# Substitutions in a minibinder against a methyl-accepting chemotaxis protein

Target, from an alphaproteobacterial methyl-accepting chemotaxis protein: MLTCLALVAFNVASLGDIPKMATDLEAEARTLAAVSTFSPDFVSRIEAFSGDAQRLSTSLQNAGVGQDMPCIFQGIANDAQERAAEFTDADTQTEQDAAFMNLRVLMEDTVMLAPLAASAAADRADERNIALR

Starting binder, 89 residues: MSKKEEIIELLFDFFDFVAKEVGDEEVRQYFFRAFRRLIRLVRKGKLSEEEVEEIFEELREEVSDEDIDDEEIFEEFLEYKEKIIELLR

The two are predicted to dock like this:
Amino acid sequence: MLTCLALVAFNVASLGDIPKMATDLEAEARTLAAVSTFSPDFVSRIEAFSGDAQRLSTSLQNAGVGQDMPCIFQGIANDAQERAAEFTDADTQTEQDAAFMNLRVLMEDTVMLAPLAASAAADRADERNIALR
Amino acid sequence: MSKKEEIIELLFDFFDFVAKEVGDEEVRQYFFRAFRRLIRLVRKGKLSEEEVEEIFEELREEVSDEDIDDEEIFEEFLEYKEKIIELLR
Repeated sequence: MLTCLALVAFNVASLGDIPKMATDLEAEARTLAAVSTFSPDFVSRIEAFSGDAQRLSTSLQNAGVGQDMPCIFQGIANDAQERAAEFTDADTQTEQDAAFMNLRVLMEDTVMLAPLAASAAADRADERNIALR
Repeated sequence: MSKKEEIIELLFDFFDFVAKEVGDEEVRQYFFRAFRRLIRLVRKGKLSEEEVEEIFEELREEVSDEDIDDEEIFEEFLEYKEKIIELLR
């Protein structure tokens, strides 16, 4: 199986912790999607979200949770880096408005997909528990 | 199973296929972005045949045709596209 991971993530979670990690990422995404005004720390918050998505991706892969889930969250982490760069590089109101809209789309995708990762991890944990019997 | 649920299930089959068969990470991510957009539109009740065609054509334009595996992947991709369109009708 080909891995989607390009970089080593720090603080990889165990299988039992993945549902909480995914739920926390969903909550981050909801918070960022609700932001209606720019703040000084906004870029660093997007970068922190990217790191959290990367850690989820690596944790899913190491725990053997699905074939597609690690790739999906690696892509979300990569896109979040691009969203952060778009805010950093925006020189006009039009560019800033576009960056804001692009970020909301990415956060909505995360809100949609993170619960699926949590469910997949929970199913994997049940499979492992059954196999130990 | 509703038509919406069938399309979403088909799209997750696409995700799994692409994750397994596409070796180039940049190409994989173009596919995954297109699939995320499709799932979002299905859940909002806004996916149409025209939008499916547009998304698939945009994806084709973005993906390099440097590898025979990419060509075979596009043939499979077109089959999934036609299945989605049939379900929308």

The largely helical target site combines nonpolar residues (Met69, Cys71, Ile72, Met112, Leu113, Leu116), acidic residues (Asp68, Asp79, Glu108, Asp109) and a loop bearing Thr3 and Cys4. The binder faces it with its first two helices.

All structures and binding outcomes here come from prediction rather than measurement. Each trial modifies the incumbent, the best design so far, and only improvements carry forward. Substituted residues are the binder's, and their contact partners are the target's.

## Trial 1

The binder takes methionine in place of Phe15, arginine in place of Gln29 and lysine in place of Arg43. Phe15 rests on Asp68 and Ile72, Gln29 grazes Cys71 and Gly75, and Arg43 lies against Met112. Predicted binding after these substitutions is weaker. No reliable pose emerges to explain why.

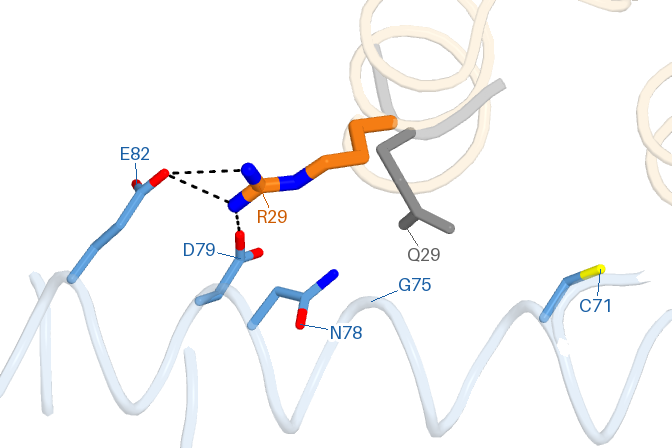
Arginine (orange) in place of Gln29 (gray), with target residues including Cys71, Gly75 and Asp79 (blue). The close-ups each come from a single predicted structure, whose polar contacts are dashed; the text follows the consensus of the predictions, so the two can differ.

## Trial 2

Leucines go in place of Phe12 and Phe15, aspartate in place of Gly23 and lysine in place of Glu25. On helix 1, Phe12 covers Met69, Leu113 and Leu116, and Phe15 covers Asp68 and Ile72; the others make little or no contact. Introducing these substitutions sharply lowers predicted affinity. The pose is uncertain, but leucine may underfill the nonpolar patch beneath position 12.

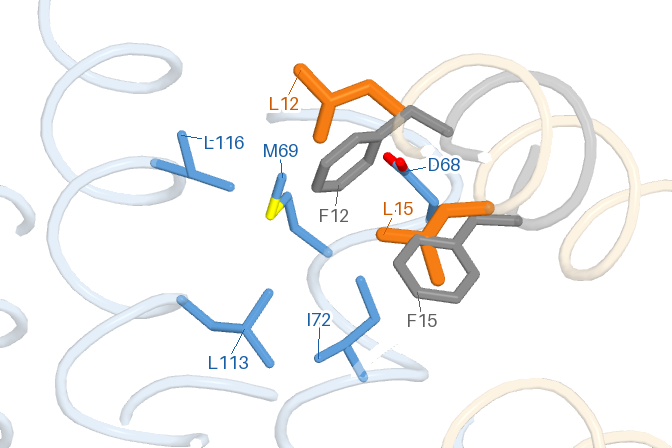
Leucines in place of Phe12 and Phe15, with target Met69, Ile72 and Leu113.

## Trial 3

This trial puts tyrosine in place of Phe12, leucine in place of Phe15, phenylalanine in place of Ala19 and leucine in place of Ile39. Ala19 skims Gln67, Asp68 and Cys71, while Ile39 meets Met112. Relative to the incumbent, the variant greatly reduces modelled binding. Without a dependable pose, a buried hydroxyl at 12 or crowding at 19 remains conjecture.

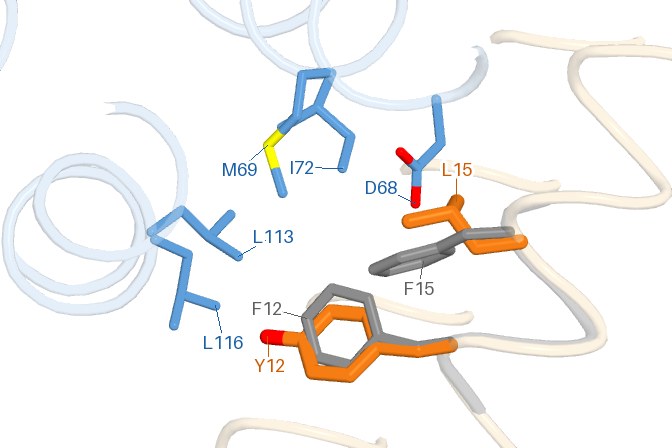
Tyrosine in place of Phe12 and leucine in place of Phe15, overlaid on the incumbent's pose with target Met69 and Ile72.

## Trial 4

Tyrosine goes in place of Phe15 and glutamine in place of Arg36, which forms salt bridges from helix 2 to Asp79 and Asp109. The substitutions greatly reduce predicted affinity. The binder cannot be placed reliably; neutral glutamine may leave both aspartates short of a positive partner.

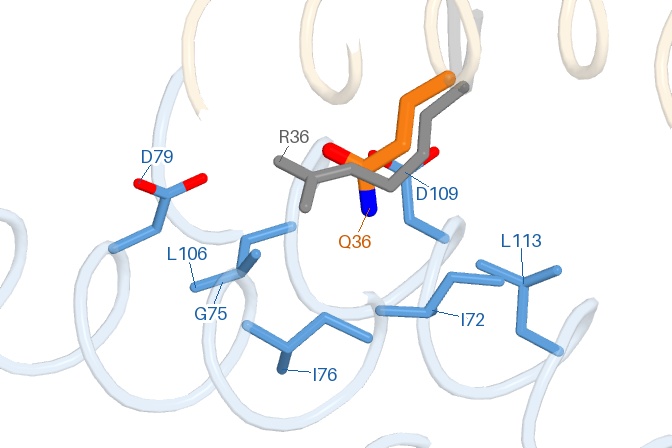
Glutamine in place of Arg36, overlaid on the incumbent's pose with target Asp79 and Asp109.

## Trial 5

The variant has tyrosine in place of Phe12, over the nonpolar patch, and histidine in place of Arg43, beside Met112. This makes computed binding far weaker, with no clear pose. The hydroxyl may be costly to bury, or histidine may lack arginine's reach.

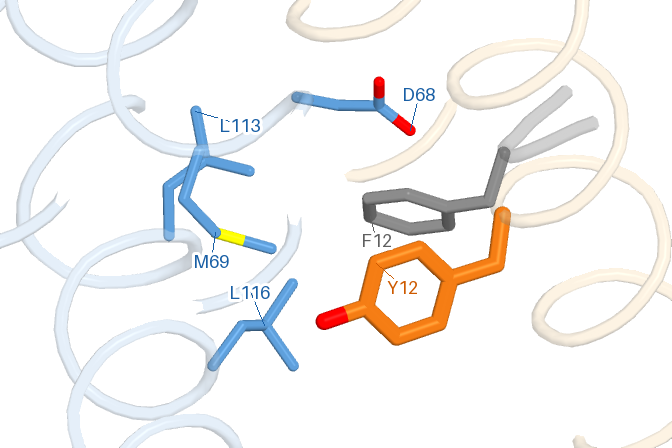
Tyrosine in place of Phe12, with target Met69, Leu113 and Leu116.

## Trial 6

Glutamine goes in place of Arg28 and tyrosine in place of Glu72. Arg28 hydrogen-bonds to the Thr3 backbone and leans on Cys4; Glu72, on helix 4, has no lasting contact. For this variant, the interface is predicted to bind better, and both substitutions carry forward. Gln28 only brushes Cys4 and Cys71, and Tyr72 gains no partner, so the contacts leave the improvement unexplained.

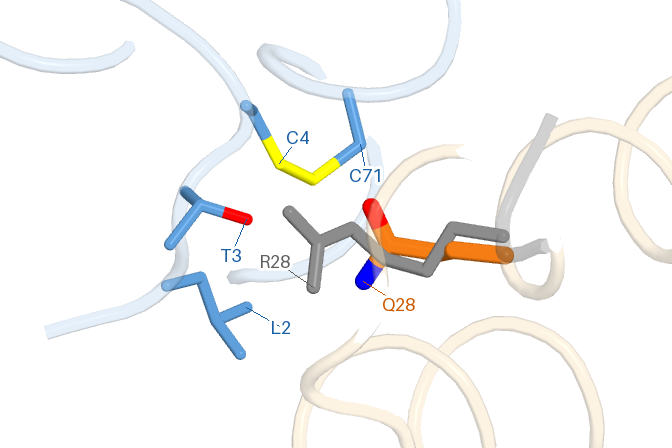
Glutamine in place of Arg28, with target Thr3, Cys4 and Cys71.

## Trial 7

The binder takes asparagine in place of the lightly engaged Gln28 and leucine in place of Phe32, which sits against Cys71. Predicted binding afterwards is far weaker. No trustworthy pose results, though the lost aromatic surface is a plausible cause.

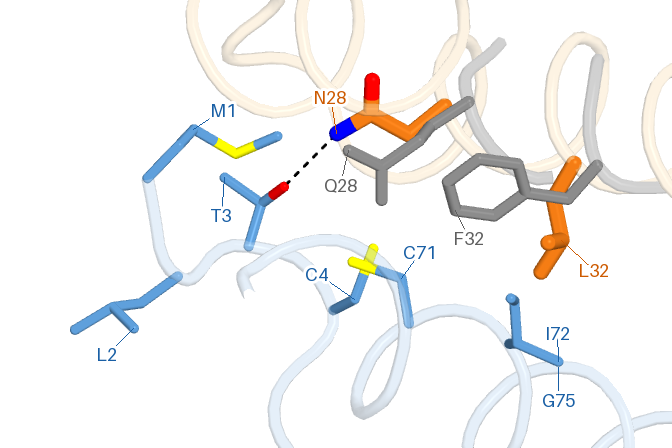
Leucine in place of Phe32 and asparagine in place of Gln28, with target Cys4, Cys71 and Ile72.

## Trial 8

Proline goes in place of Gln28, near Cys4, and leucine in place of Ile39, against Met112. Introducing them raises predicted affinity, giving a new incumbent. Pro28 makes no stable contact, while Leu39 reaches both Met112 and Leu113. The pose shifts, bringing binder Phe15 and Ala19 onto Cys71 as binder Phe32 leaves it. Better nonpolar fit may explain the gain, but neither substitution is tested alone.

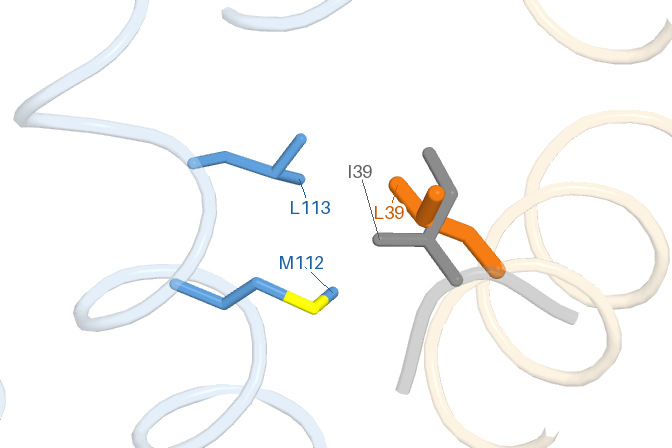
Leucine in place of Ile39, with target Met112 and Leu113.

## Trial 9

This trial puts glutamate in place of Asp24, aspartate in place of Glu26, valine in place of Arg40 and glutamine in place of Arg43. Asp24 has no steady partner, Glu26 hydrogen-bonds to Asn78, Arg40 pairs with Asp109, and Arg43 touches Met112. The predicted effect is a large reduction in binding. The pose is unresolved; removing two positive charges near an acidic surface probably contributes.

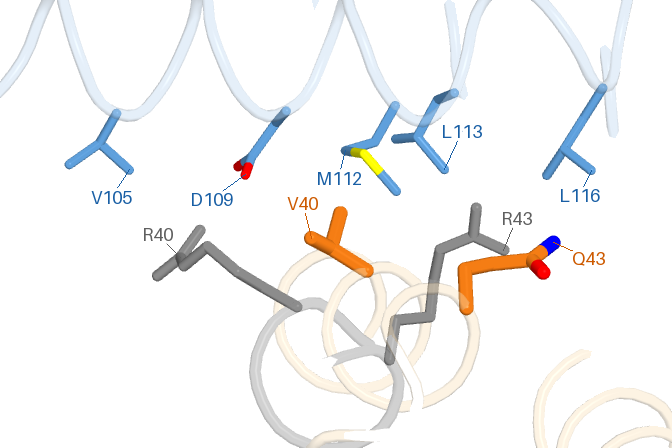
Valine in place of Arg40 and glutamine in place of Arg43, with target Asp109 and Met112.

## Trial 10

Arginine goes in place of Glu26, the partner of Asn78, and asparagine in place of Gln29, which skims the same target helix. The substitutions reduce expected affinity. Asn29 hydrogen-bonds to target Glu82, but Arg26 merely rests on Asn78, and binder Phe12 leaves Met69. The losses may outweigh the new bonding.

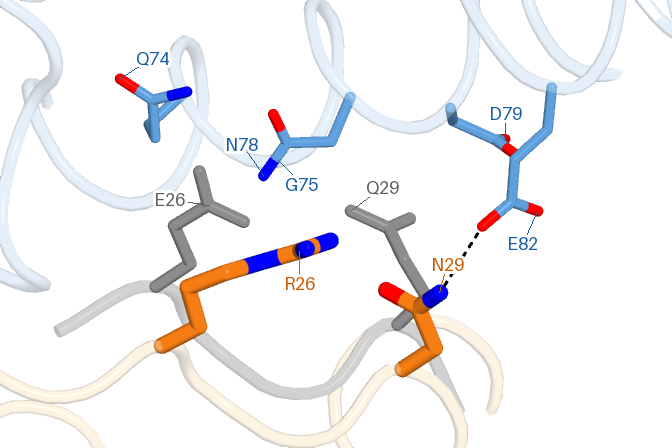
Arginine in place of Glu26 and asparagine in place of Gln29, with target Asn78 and Glu82.

## Trial 11

The variant carries tyrosine in place of Asp24, an unengaged loop residue, and threonine in place of Glu26, which bonds to Asn78. This makes predicted binding much weaker. Tyr24 reaches Cys71, binder Ala19 loses that contact, and Thr26 finds no partner. Threonine may be too short to keep the hydrogen bond.

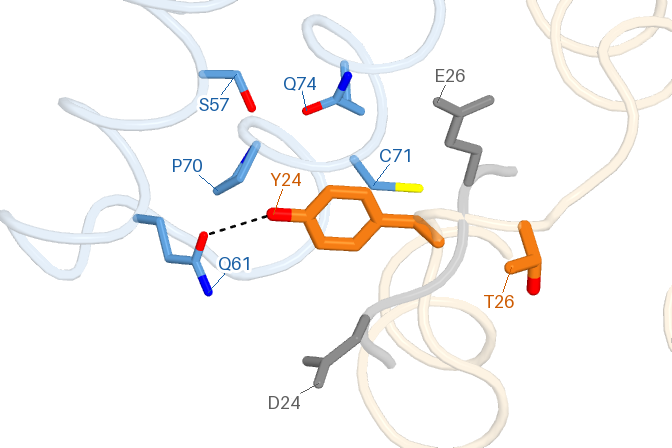
Tyrosine in place of Asp24 and threonine in place of Glu26, with target Cys71 and Gln74 and the incumbent overlaid on the new pose.

## Trial 12

Tryptophan goes in place of Phe12, now on Met69, Ile72 and Leu116, and lysine in place of Arg36, which bridges Asp79 and Asp109. The modelled interface binds far worse and has no reliable pose. Tryptophan may be too bulky, and lysine keeps the charge but may not span two carboxylates as arginine does.

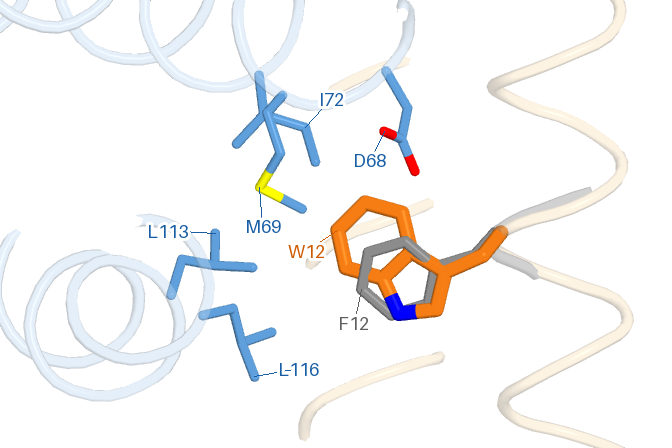
Tryptophan in place of Phe12, overlaid on the incumbent's pose with target Met69, Ile72 and Leu116.

## Trial 13

The binder takes valine in place of Lys20, threonine in place of Gly23, glutamine in place of Pro28 and asparagine in place of its own Glu82. Only Lys20 has a steady contact, with Gln67. Predicted binding afterwards is stronger, and all four carry forward.

Val20 and Thr23 graze the target's N-terminal loop, while Gln28 hydrogen-bonds to Thr3 and lies against Cys4. The backbone of binder Ala19 also bonds to Thr3, and binder Phe32 meets Cys4. Engaging this loop may compensate for binder Phe12 leaving Met69 and Leu116.

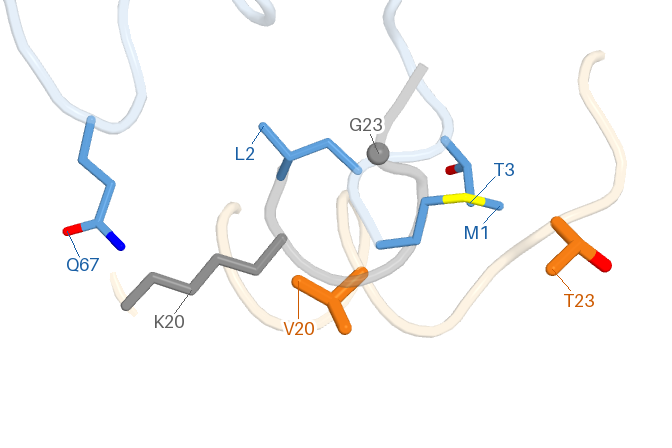
Valine in place of Lys20 and threonine in place of Gly23, with target Leu2, Thr3 and Gln67.

## Trial 14

Tyrosine goes in place of Val20, beside that loop, and glutamine in place of Arg40, which now bridges Glu108 and Asp109 and touches Met112. Introducing them steeply lowers computed affinity. The pose is uncertain; lost salt bridges are a likely cause, though tyrosine could also crowd the loop.

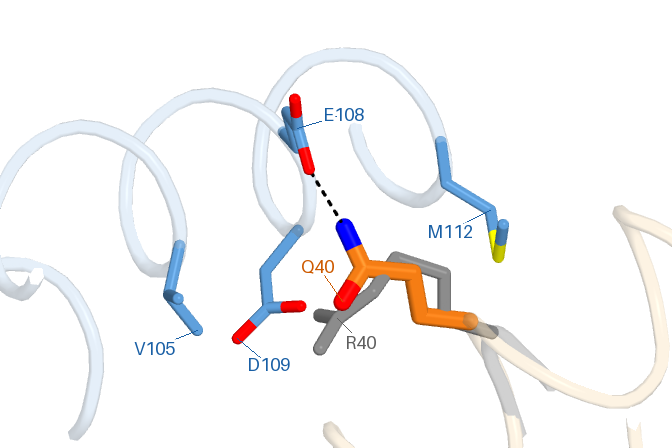
Glutamine in place of Arg40, with target Glu108, Asp109 and Met112.

## Trial 15

This trial puts valine in place of Leu10, alanine in place of Phe15 and lysine in place of Glu62. Only Phe15 consistently touches the target, at Asp68, Cys71 and Ile72. The variant improves predicted binding and becomes the incumbent. Ala15 keeps only Asp68, and Val10 and Lys62 stay off the interface, but binder Phe12 regains Leu113 and Leu116. Less bulk may let helix 1 settle better, suggesting that earlier losses need not reflect removal of the ring at 15.

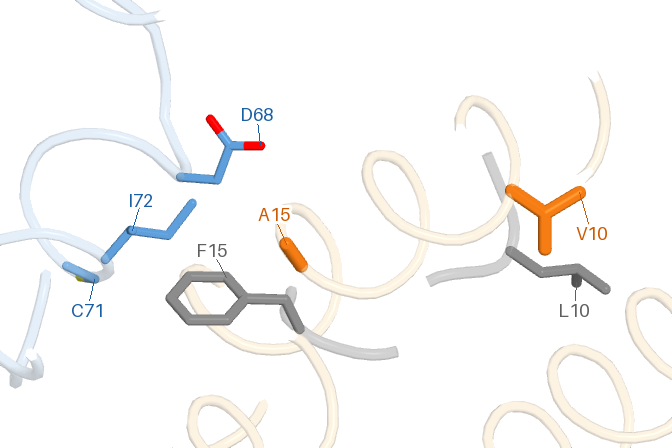
Alanine in place of Phe15 and valine in place of Leu10, with target Asp68, Cys71 and Ile72.

## Trial 16

Arginine goes in place of Lys3, lysine in place of Asp16 and leucine in place of Glu66. Asp16 sits near the like-charged Asp68; the others lack steady contacts. The substitutions are roughly neutral for predicted affinity. Lys16 forms a salt bridge with Asp68, perhaps offset by lost packing at binder Ala15, Val20 and Thr23.

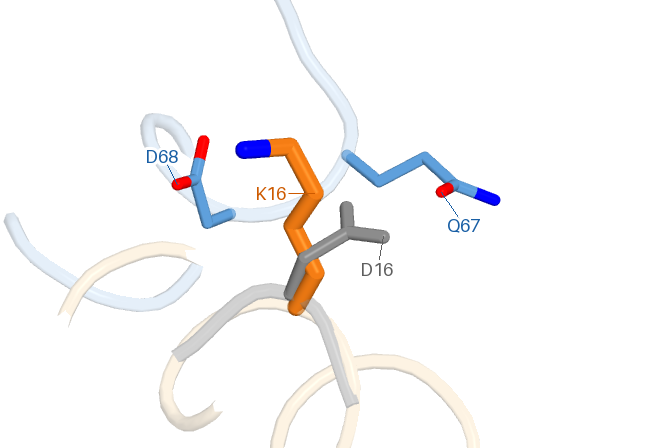
Lysine in place of Asp16, with target Gln67 and Asp68.

## Trial 17

Lysine again goes in place of Asp16, near Asp68, with asparagine in place of the unengaged Asp24. This makes modelled binding essentially no different. The salt bridge forms and binder Ala19 bonds to Thr3, but the same packing is lost, suggesting another even trade.

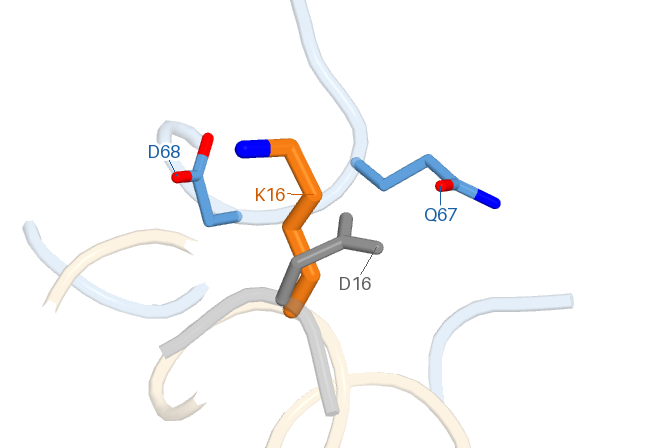
Lysine in place of Asp16, shown with target Gln67 and Asp68.

## Trial 18

The variant combines threonine in place of Ser2, lysine in place of Asp16 and glycine in place of Glu21. Only Asp16 lies at the interface, by Asp68. The interface is predicted to bind about as well as before. Lys16 again pairs with Asp68 as binder Ala15 loses it; the bridge may barely repay the cost of shedding water.

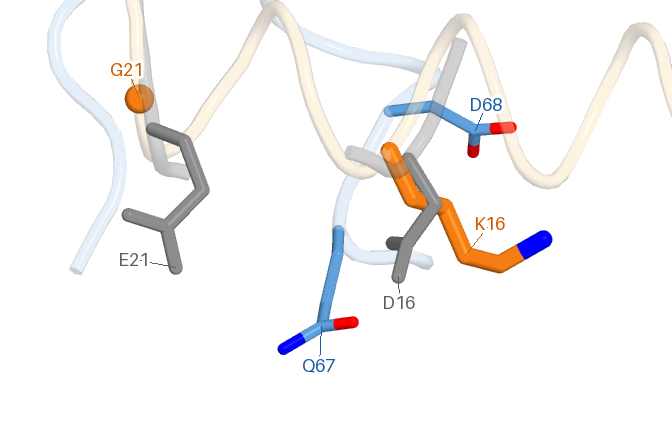
Lysine in place of Asp16 and glycine in place of Glu21, with target Gln67 and Asp68.

## Final design and target preferences

The best design comes from trial 15 and accumulates the changes of trials 6, 8, 13 and 15. It has a confidently modelled interface and far stronger predicted binding than the start.

Final binder: MSKKEEIIEVLFDFADFVAVEVTDEEVQQYFFRAFRRLLRLVRKGKLSEEEVEEIFEELREKVSDEDIDDEYIFEEFLEYKNKIIELLR

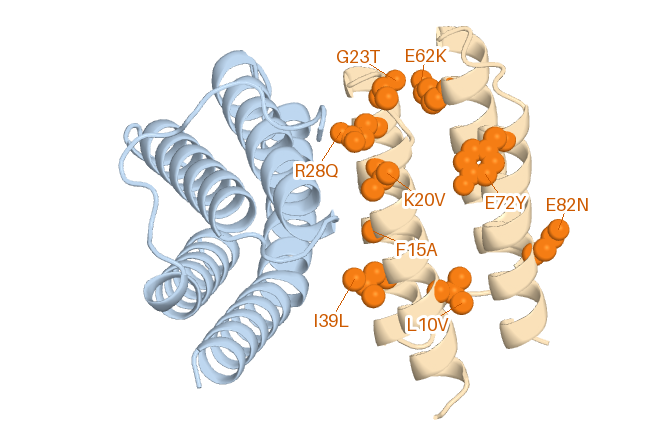
The final complex, with the target pale blue, the binder pale orange and side chains differing from the start as orange spheres.

Because substitutions always come in groups, single-position preferences are inferences. The predictions favor a nonpolar center: binder Phe12 on target Leu113 and Leu116, Phe32 on Cys71 and Ile72, Phe35 on Ile72 and Leu113, and Leu39 on Met112 and Leu113. Alongside it they favor long, positive side chains on helix 2, with binder Arg33, Arg36, Arg40 and Lys44 meeting target Asp79, Glu82, Glu108 and Asp109. Small alanine suits binder position 15, and uncharged Thr23 and Gln28 suit the target's N-terminal loop.

The predictions argue against resizing Phe12 or Phe32, adding a hydroxyl at 12, or replacing binder Glu26, Arg36, Arg40 or Arg43. An extra salt bridge from position 16 to target Asp68 brings no evident predicted benefit.